# Side-chain replacements in a minibinder against a DUF86 protein

The starting design is an 85-residue minibinder that lays two helices against a DUF86 domain-containing protein from Eubacteriales. All structures and binding effects described here are model predictions, not experimental findings.

Target: MPRIEDSERDINIISHILDYCRDIETTHAEFSRSKEKFFLTRTYQNAVGMCVLQIGELVKHLSPAFTKAHPSIDWRSAARARDIYAHHYGRMDFEIAWETATTVIDELTAFCEEYLS

Starting design: DDDDDDDDDDEEEKDRLFDRAQALALPALRKARERRAKKGNGSDASAAKILKLLLFLFDLFAFFFENGGDDDDFDDFEAFVRALL

A model of the two together, with the target as the first chain:
Amino acid sequence: MPRIEDSERDINIISHILDYCRDIETTHAEFSRSKEKFFLTRTYQNAVGMCVLQIGELVKHLSPAFTKAHPSIDWRSAARARDIYAHHYGRMDFEIAWETATTVIDELTAFCEEYLS
Amino acid sequence: DDDDDDDDDDEEEKDRLFDRAQALALPALRKARERRAKKGNGSDASAAKILKLLLFLFDLFAFFFENGGDDDDFDDFEAFVRALL
């Protein structure tokens, strides 16, 4: 299996991860990036939650070579967020969900933008 | 083994550990967030602490769901959170 094909696949995955990160940013903009509105608005919570779930699923498909080469992101933990969001999001404290949707996503967005530039 | 062939005891234990882990993490998260806001644009050190806490929390939860986790795994998380406070 050529390594070039894995590299093209990883680039495509990172591009899709960035698309979901940008969907989160668009959702934040719709609600004025308001923590209070996030806490009170189920549609805001659900839109962000689905995006984080999809990001985690995409991370699971990154090649081992890619994740080893880019250790600044904890890819294993990001992939595991998918399972938490699929099964326990309803029990997750909204402060934890908010920090994930802001702090974690901001870092991932910056990584993806730099990688693809 | 497909999905939920476990009895209520296992699921209830996982839910309890999830709730405990969150309760331990929240004060540290609030403190790190206050420190970041006090320093304006958020210091890189405070943002890094928030990220490490969240990622460790997700890793711990996934470990419990995959392996049934025990008190030793929770003790490691508690020690990490204490270091952040």

Binder helix 1 follows the target's R91–E99 stretch, with D15 and D19 pairing with R91, Q22 hydrogen-bonding to the backbone, and L26 and L29 resting against I96. Helix 2 sets F58 among the target's A81, I84, Y85, M92 and T100, while L51 and L54 cover V104.

## 1. L26R

The L26R mutant is predicted to perform worse than the starting design. Binder L26 lies against target D93 and I96, whereas arginine yields no reliable placement. Despite the nearby acid, a nonpolar side chain seems better suited to covering I96.

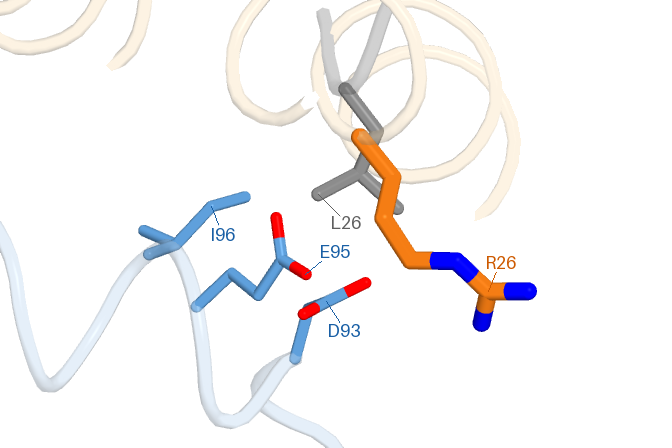
L26R near target D93, E95 and I96, with the old side chain gray, the new one orange and target residues blue. Each close-up shows one of several predicted models, with close polar atoms joined by dashes; only those that persist from model to model count as bonds in the text.

## 2. A47R and F63L

With A47R and F63L applied, predicted binding is enhanced, and both are kept. In helix 2, A47 only grazes target T103, but arginine lies against it and forms a salt bridge with E107. Position 63 brushes target R80 before and after, and binder E66 loses its bridge to R80. The new charge pair is a plausible cause, though neither replacement is isolated.

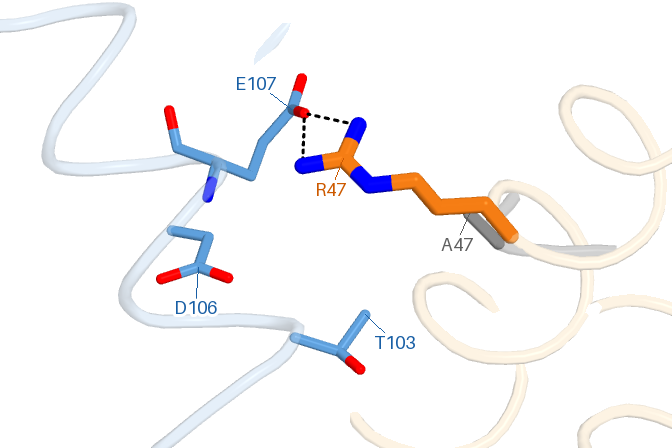
A47R with target T103, D106 and E107.

## 3. L26E and R33P

The L26E/R33P mutant is modelled as a severely compromised binder relative to the best design so far. No credible complex emerges. Glutamate puts an acid beside target D93 and I96, while proline removes the salt bridge to target E99 and may distort helix 1. Either could be responsible.

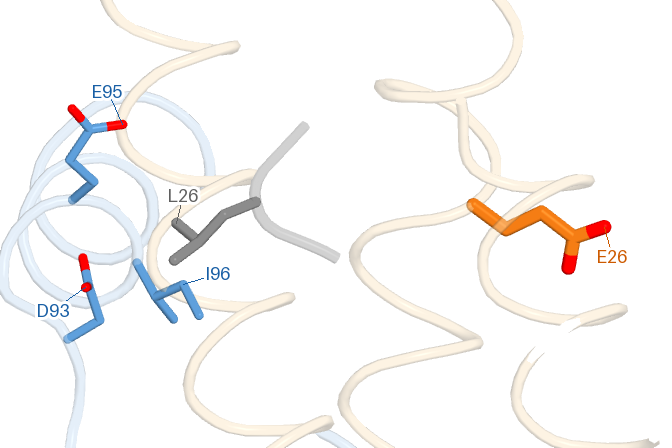
L26E, laid onto the earlier design's pose, near target D93, E95 and I96.

## 4. L29I and L54F

Given L29I and L54F, the model expects greatly diminished binding. Originally L29 contacts target I96 and E99, and L54 contacts E99, but the mutant's placement is uncertain. Branching near the backbone at 29 or a bulky ring at 54 may keep the helices from seating.

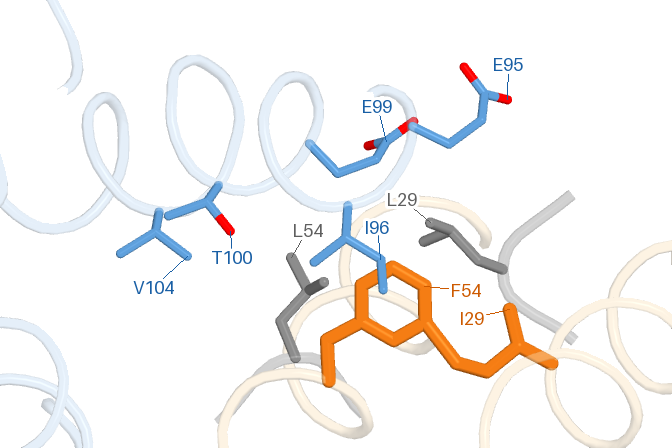
L29I and L54F with target E95, I96, E99, T100 and V104.

## 5. D15L and A48R

Against the target, D15L with A48R is predicted to outperform the best design so far, and both carry forward. L15 gives up aspartate's salt bridge but still lies along target R91, whose aliphatic stem can suit leucine. Position 48 makes no persistent contact with either side chain. Binder F18 gains target I84 while Q22 loses a contact with D93, leaving the source of the improvement unclear.

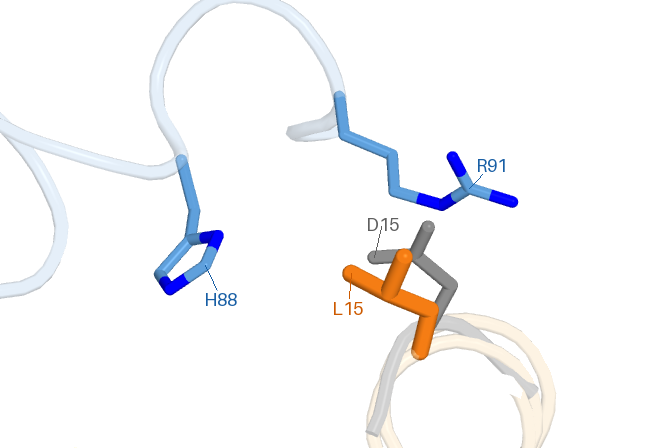
D15L beside target H88 and R91.

## 6. A32L and L54V

With A32L and L54V applied, binding is expected to strengthen, and this becomes the best design so far. Valine keeps target V104 and exchanges E99 for T100, while position 32 stays off the interface. Binder F18, L51 and L55 shed some contacts. Together with mutant 4, this suggests limited room at 54, although both tests include a second replacement.

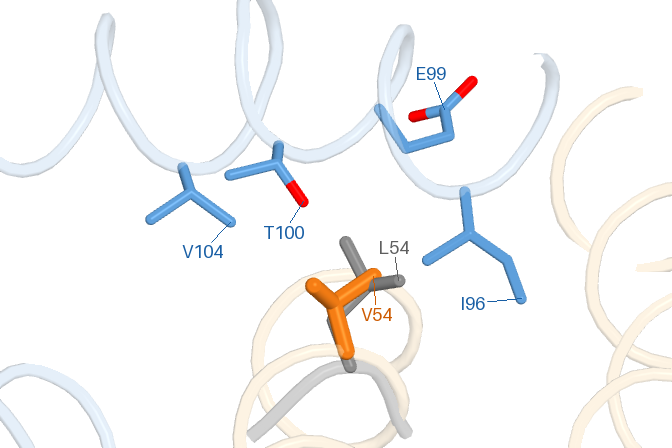
L54V with target I96, E99, T100 and V104.

## 7. F61Y and E66D

The F61Y/E66D mutant is predicted to be equivalent to the best design so far and is not kept. Tyrosine retains target I84, adds D83 and hydrogen-bonds to H88. Position 66 remains an acid close to target D83. Binder E11, E12 and L15 gain contacts around H88 and R91, but F18 loses H88, R91 and M92, so gains and losses may cancel.

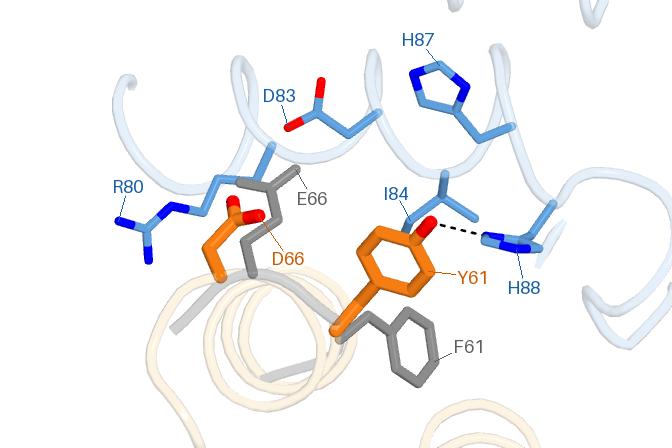
F61Y and E66D with target R80, D83, I84, H87 and H88.

## 8. L51A and F61A

Given L51A and F61A, the model expects essentially unaltered binding, and neither is retained. A51 keeps target V104 but loses E107, and A61 still touches I84. Neither helix 2 position appears to require a large side chain.

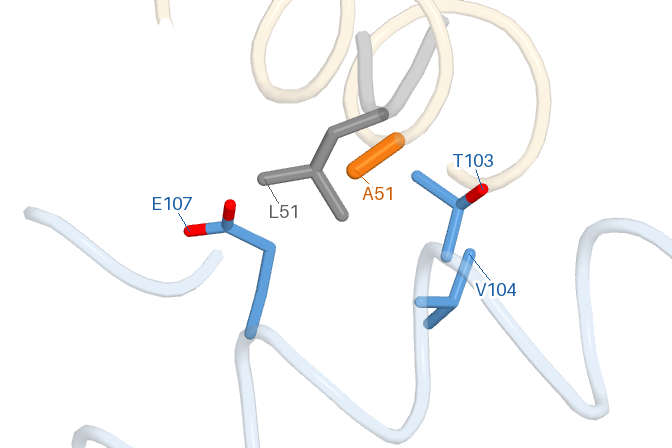
L51A near target T103, V104 and E107.

## 9. Q22I and L51F

The Q22I/L51F mutant is predicted to perform far worse than the best design so far. It has no dependable binding mode. Isoleucine cannot reproduce glutamine's hydrogen bonds to the backbone of target R91 and D93, and phenylalanine may crowd V104 and E107. The two effects cannot be separated.

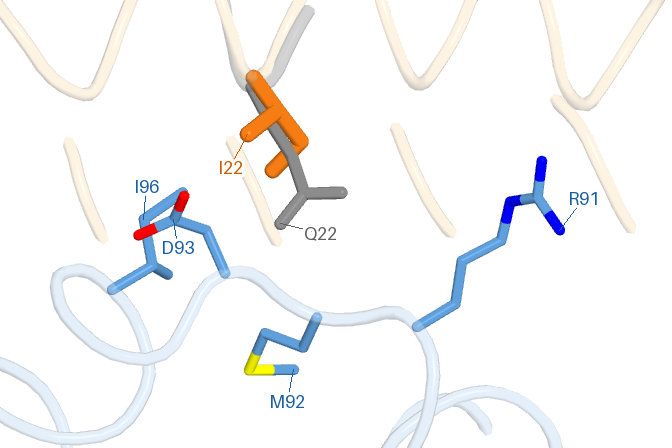
Q22I, laid onto the earlier design's pose, with target R91, M92, D93 and I96.

## 10. L29R

With L29R applied, predicted binding is sharply reduced. Leucine spans target E95, I96 and E99, whereas the arginine mutant cannot be placed reliably. The flanking acids apparently do not compensate for putting a long, charged side chain over I96.

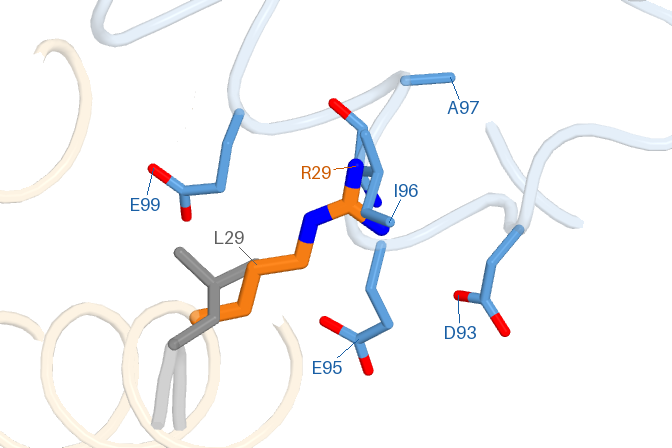
L29R, laid onto the earlier design's pose, near target E95, I96 and E99.

## 11. Q22E and L51Y

The Q22E/L51Y mutant is modelled as a much poorer binder than the best design so far. No convincing arrangement results. Glutamate lacks the amide donor that Q22 offers the target backbone and brings negative charge near D93. Tyrosine again puts a ring where L51 meets target V104, so the ambiguity of mutant 9 remains.

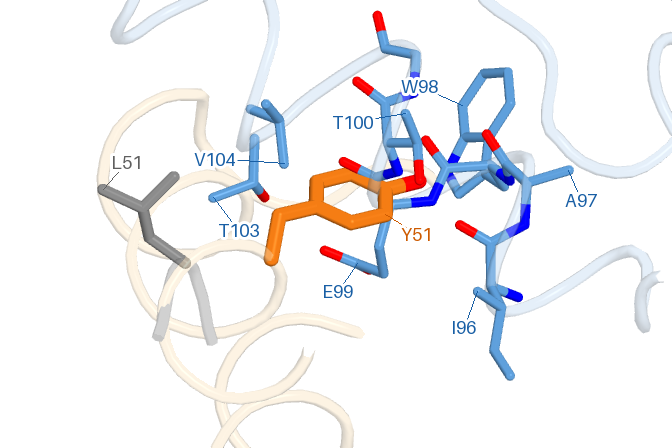
L51Y, laid onto the earlier design's pose, near target T100, T103 and V104.

## 12. L63G

Given L63G, the model expects improved binding, and the glycine is kept. L63 has no lasting target contact, and G63 only skims R80. Elsewhere, binder R48 gains a salt bridge to target E107 and a hydrogen bond to the S72 backbone, F18 regains I84, and L26 loses I96. The benefit is probably indirect, perhaps through a small shift of helix 2.

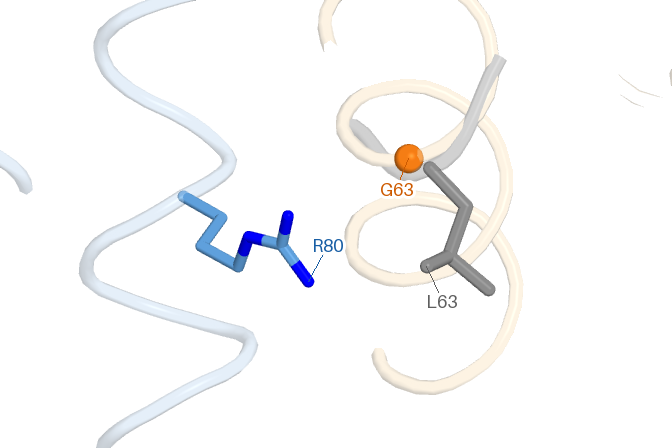
L63G beside target R80.

## 13. I50V and L57F

Against the target, I50V with L57F is predicted to fare far worse than the best design so far. Position 50 still touches target E99 and T103, and 57 still touches I96. However, binder R48 loses its S72 hydrogen bond, V54 leaves T100 and F18 leaves H88. The larger ring may displace helix 2, though the valine could also contribute.

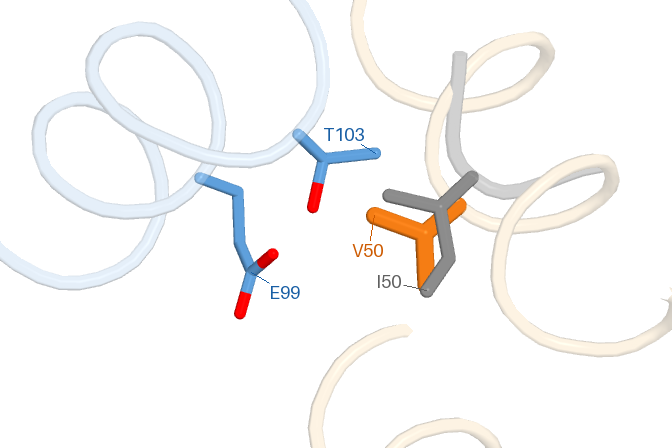
I50V with target E99 and T103.

## 14. A25L and L57F

With A25L and L57F applied, binding is expected to fall steeply. In helix 1, L25 reaches target I96, which alanine does not, and F57 also touches it. Binder R48 loses S72 and E107, and V54 again loses T100. Added bulk around I96 may be prying helix 2 out of position.

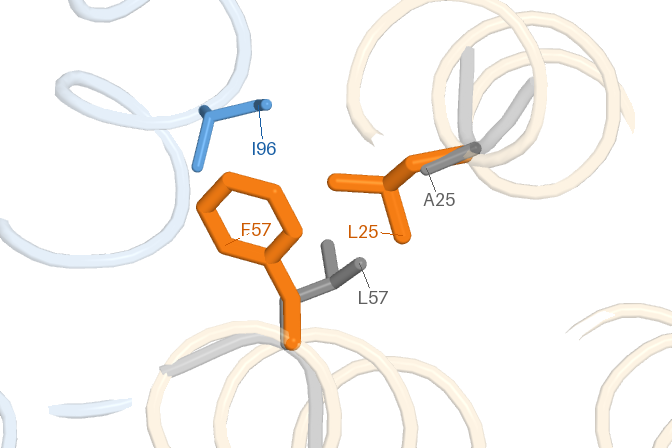
A25L and L57F around target I96.

## 15. I50V and F61A

The I50V/F61A mutant is predicted to bind on par with the best design so far and is set aside. V50 keeps target E99 and T103, and A61 keeps I84. Tolerance of V50 points toward L57F as the liability in mutant 13. Binder V54 loses T100 here too, so that loss alone cannot explain the earlier drops.

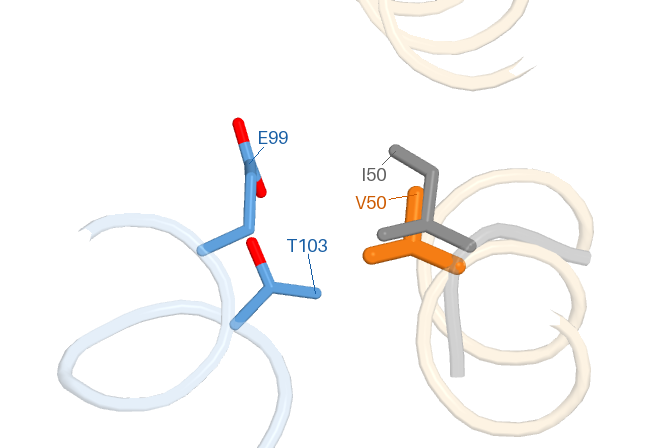
I50V beside target E99 and T103.

## 16. A25L and I50V

Given A25L and I50V, the model expects markedly diminished binding. V50 preserves its contacts and L25 again reaches target I96, while binder F18 loses I84 and L29 loses E95. Since V50 is tolerated in mutant 15, crowding by L25 is the likelier cause.

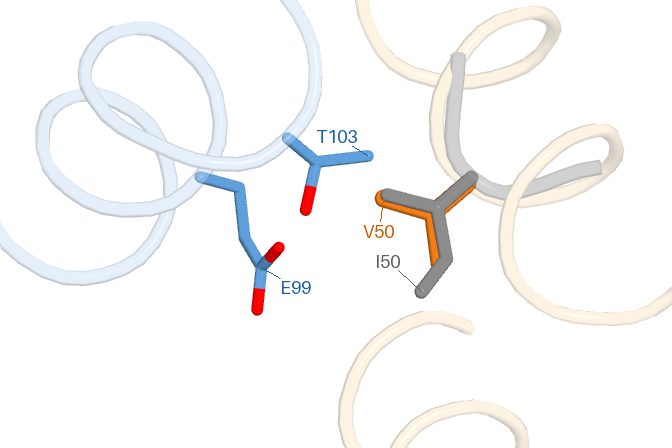
I50V against target E99 and T103.

## 17. D2N and L85I

The D2N/L85I mutant is predicted to match the best design so far and is not adopted. Both positions lie in terminal loops and make no sustained target contact before or after, consistent with the neutral result.

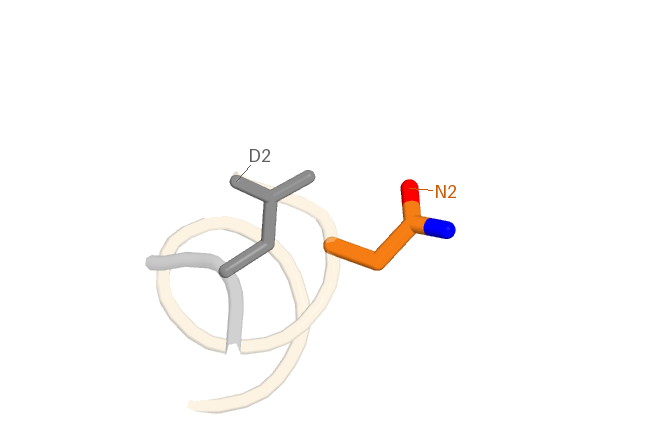
D2N, with the old binder laid onto the new pose and no target residue close enough to draw.

## 18. D19N and F58Y

With D19N and F58Y applied, predicted binding is strongly reduced. The complex can no longer be modelled with confidence. Asparagine removes the charge that pairs with target R91, and tyrosine adds a hydroxyl to the largely nonpolar pocket of A81, I84, Y85, M92 and T100. Either could account for the drop.

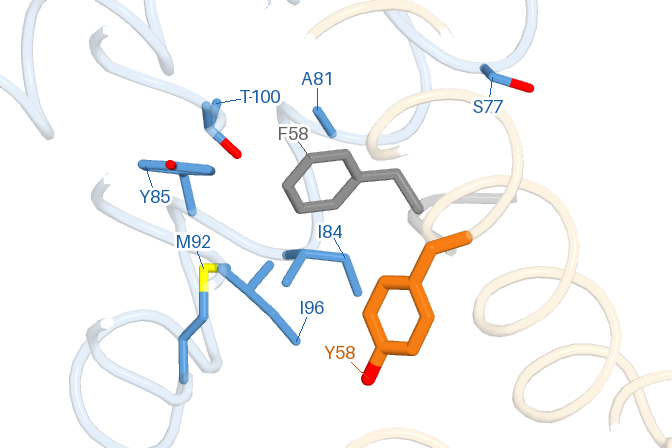
F58Y, laid onto the earlier design's pose, among target A81, I84, Y85, M92 and T100.

## Final design

The overall best is mutant 12, which carries D15L, A32L, A47R, A48R, L54V and F63G (by way of leucine). It is predicted to bind far better than the starting design, with a confidently modelled interface.

Final sequence: DDDDDDDDDDEEEKLRLFDRAQALALPALRKLRERRAKKGNGSDASRRKILKLVLFLFDLFAGFFENGGDDDDFDDFEAFVRALL

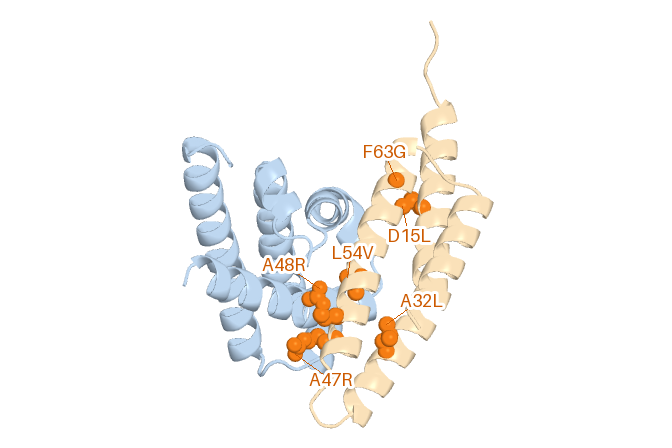
The final complex, with the target pale blue, the binder pale orange and side chains that differ from the start as orange spheres.

## What the predictions favor

The predictions favor a closely fitted nonpolar center, with binder F58 in the pocket beside target I84 and M92, F18 nearby, and L26, L29 and L57 around I96. Compact aliphatic residues suit 51 and 54 over target V104, and glycine is preferred to leucine at 63. Positions 50 and 61 tolerate smaller side chains.

Around this center, the best model uses Q22 as a donor to the target backbone and complements the target's charges: D19 with R91, D59 with R76 and R80, R33 with E95 and E99, and R47 and R48 with E107.

Arginine at 26 or 29 is disfavored, even with target acids close by. Evidence from paired replacements also argues against enlarging 25 or 57, placing aromatic rings at 51 or 54, and disturbing D19, Q22, R33 or F58, although individual blame there remains uncertain.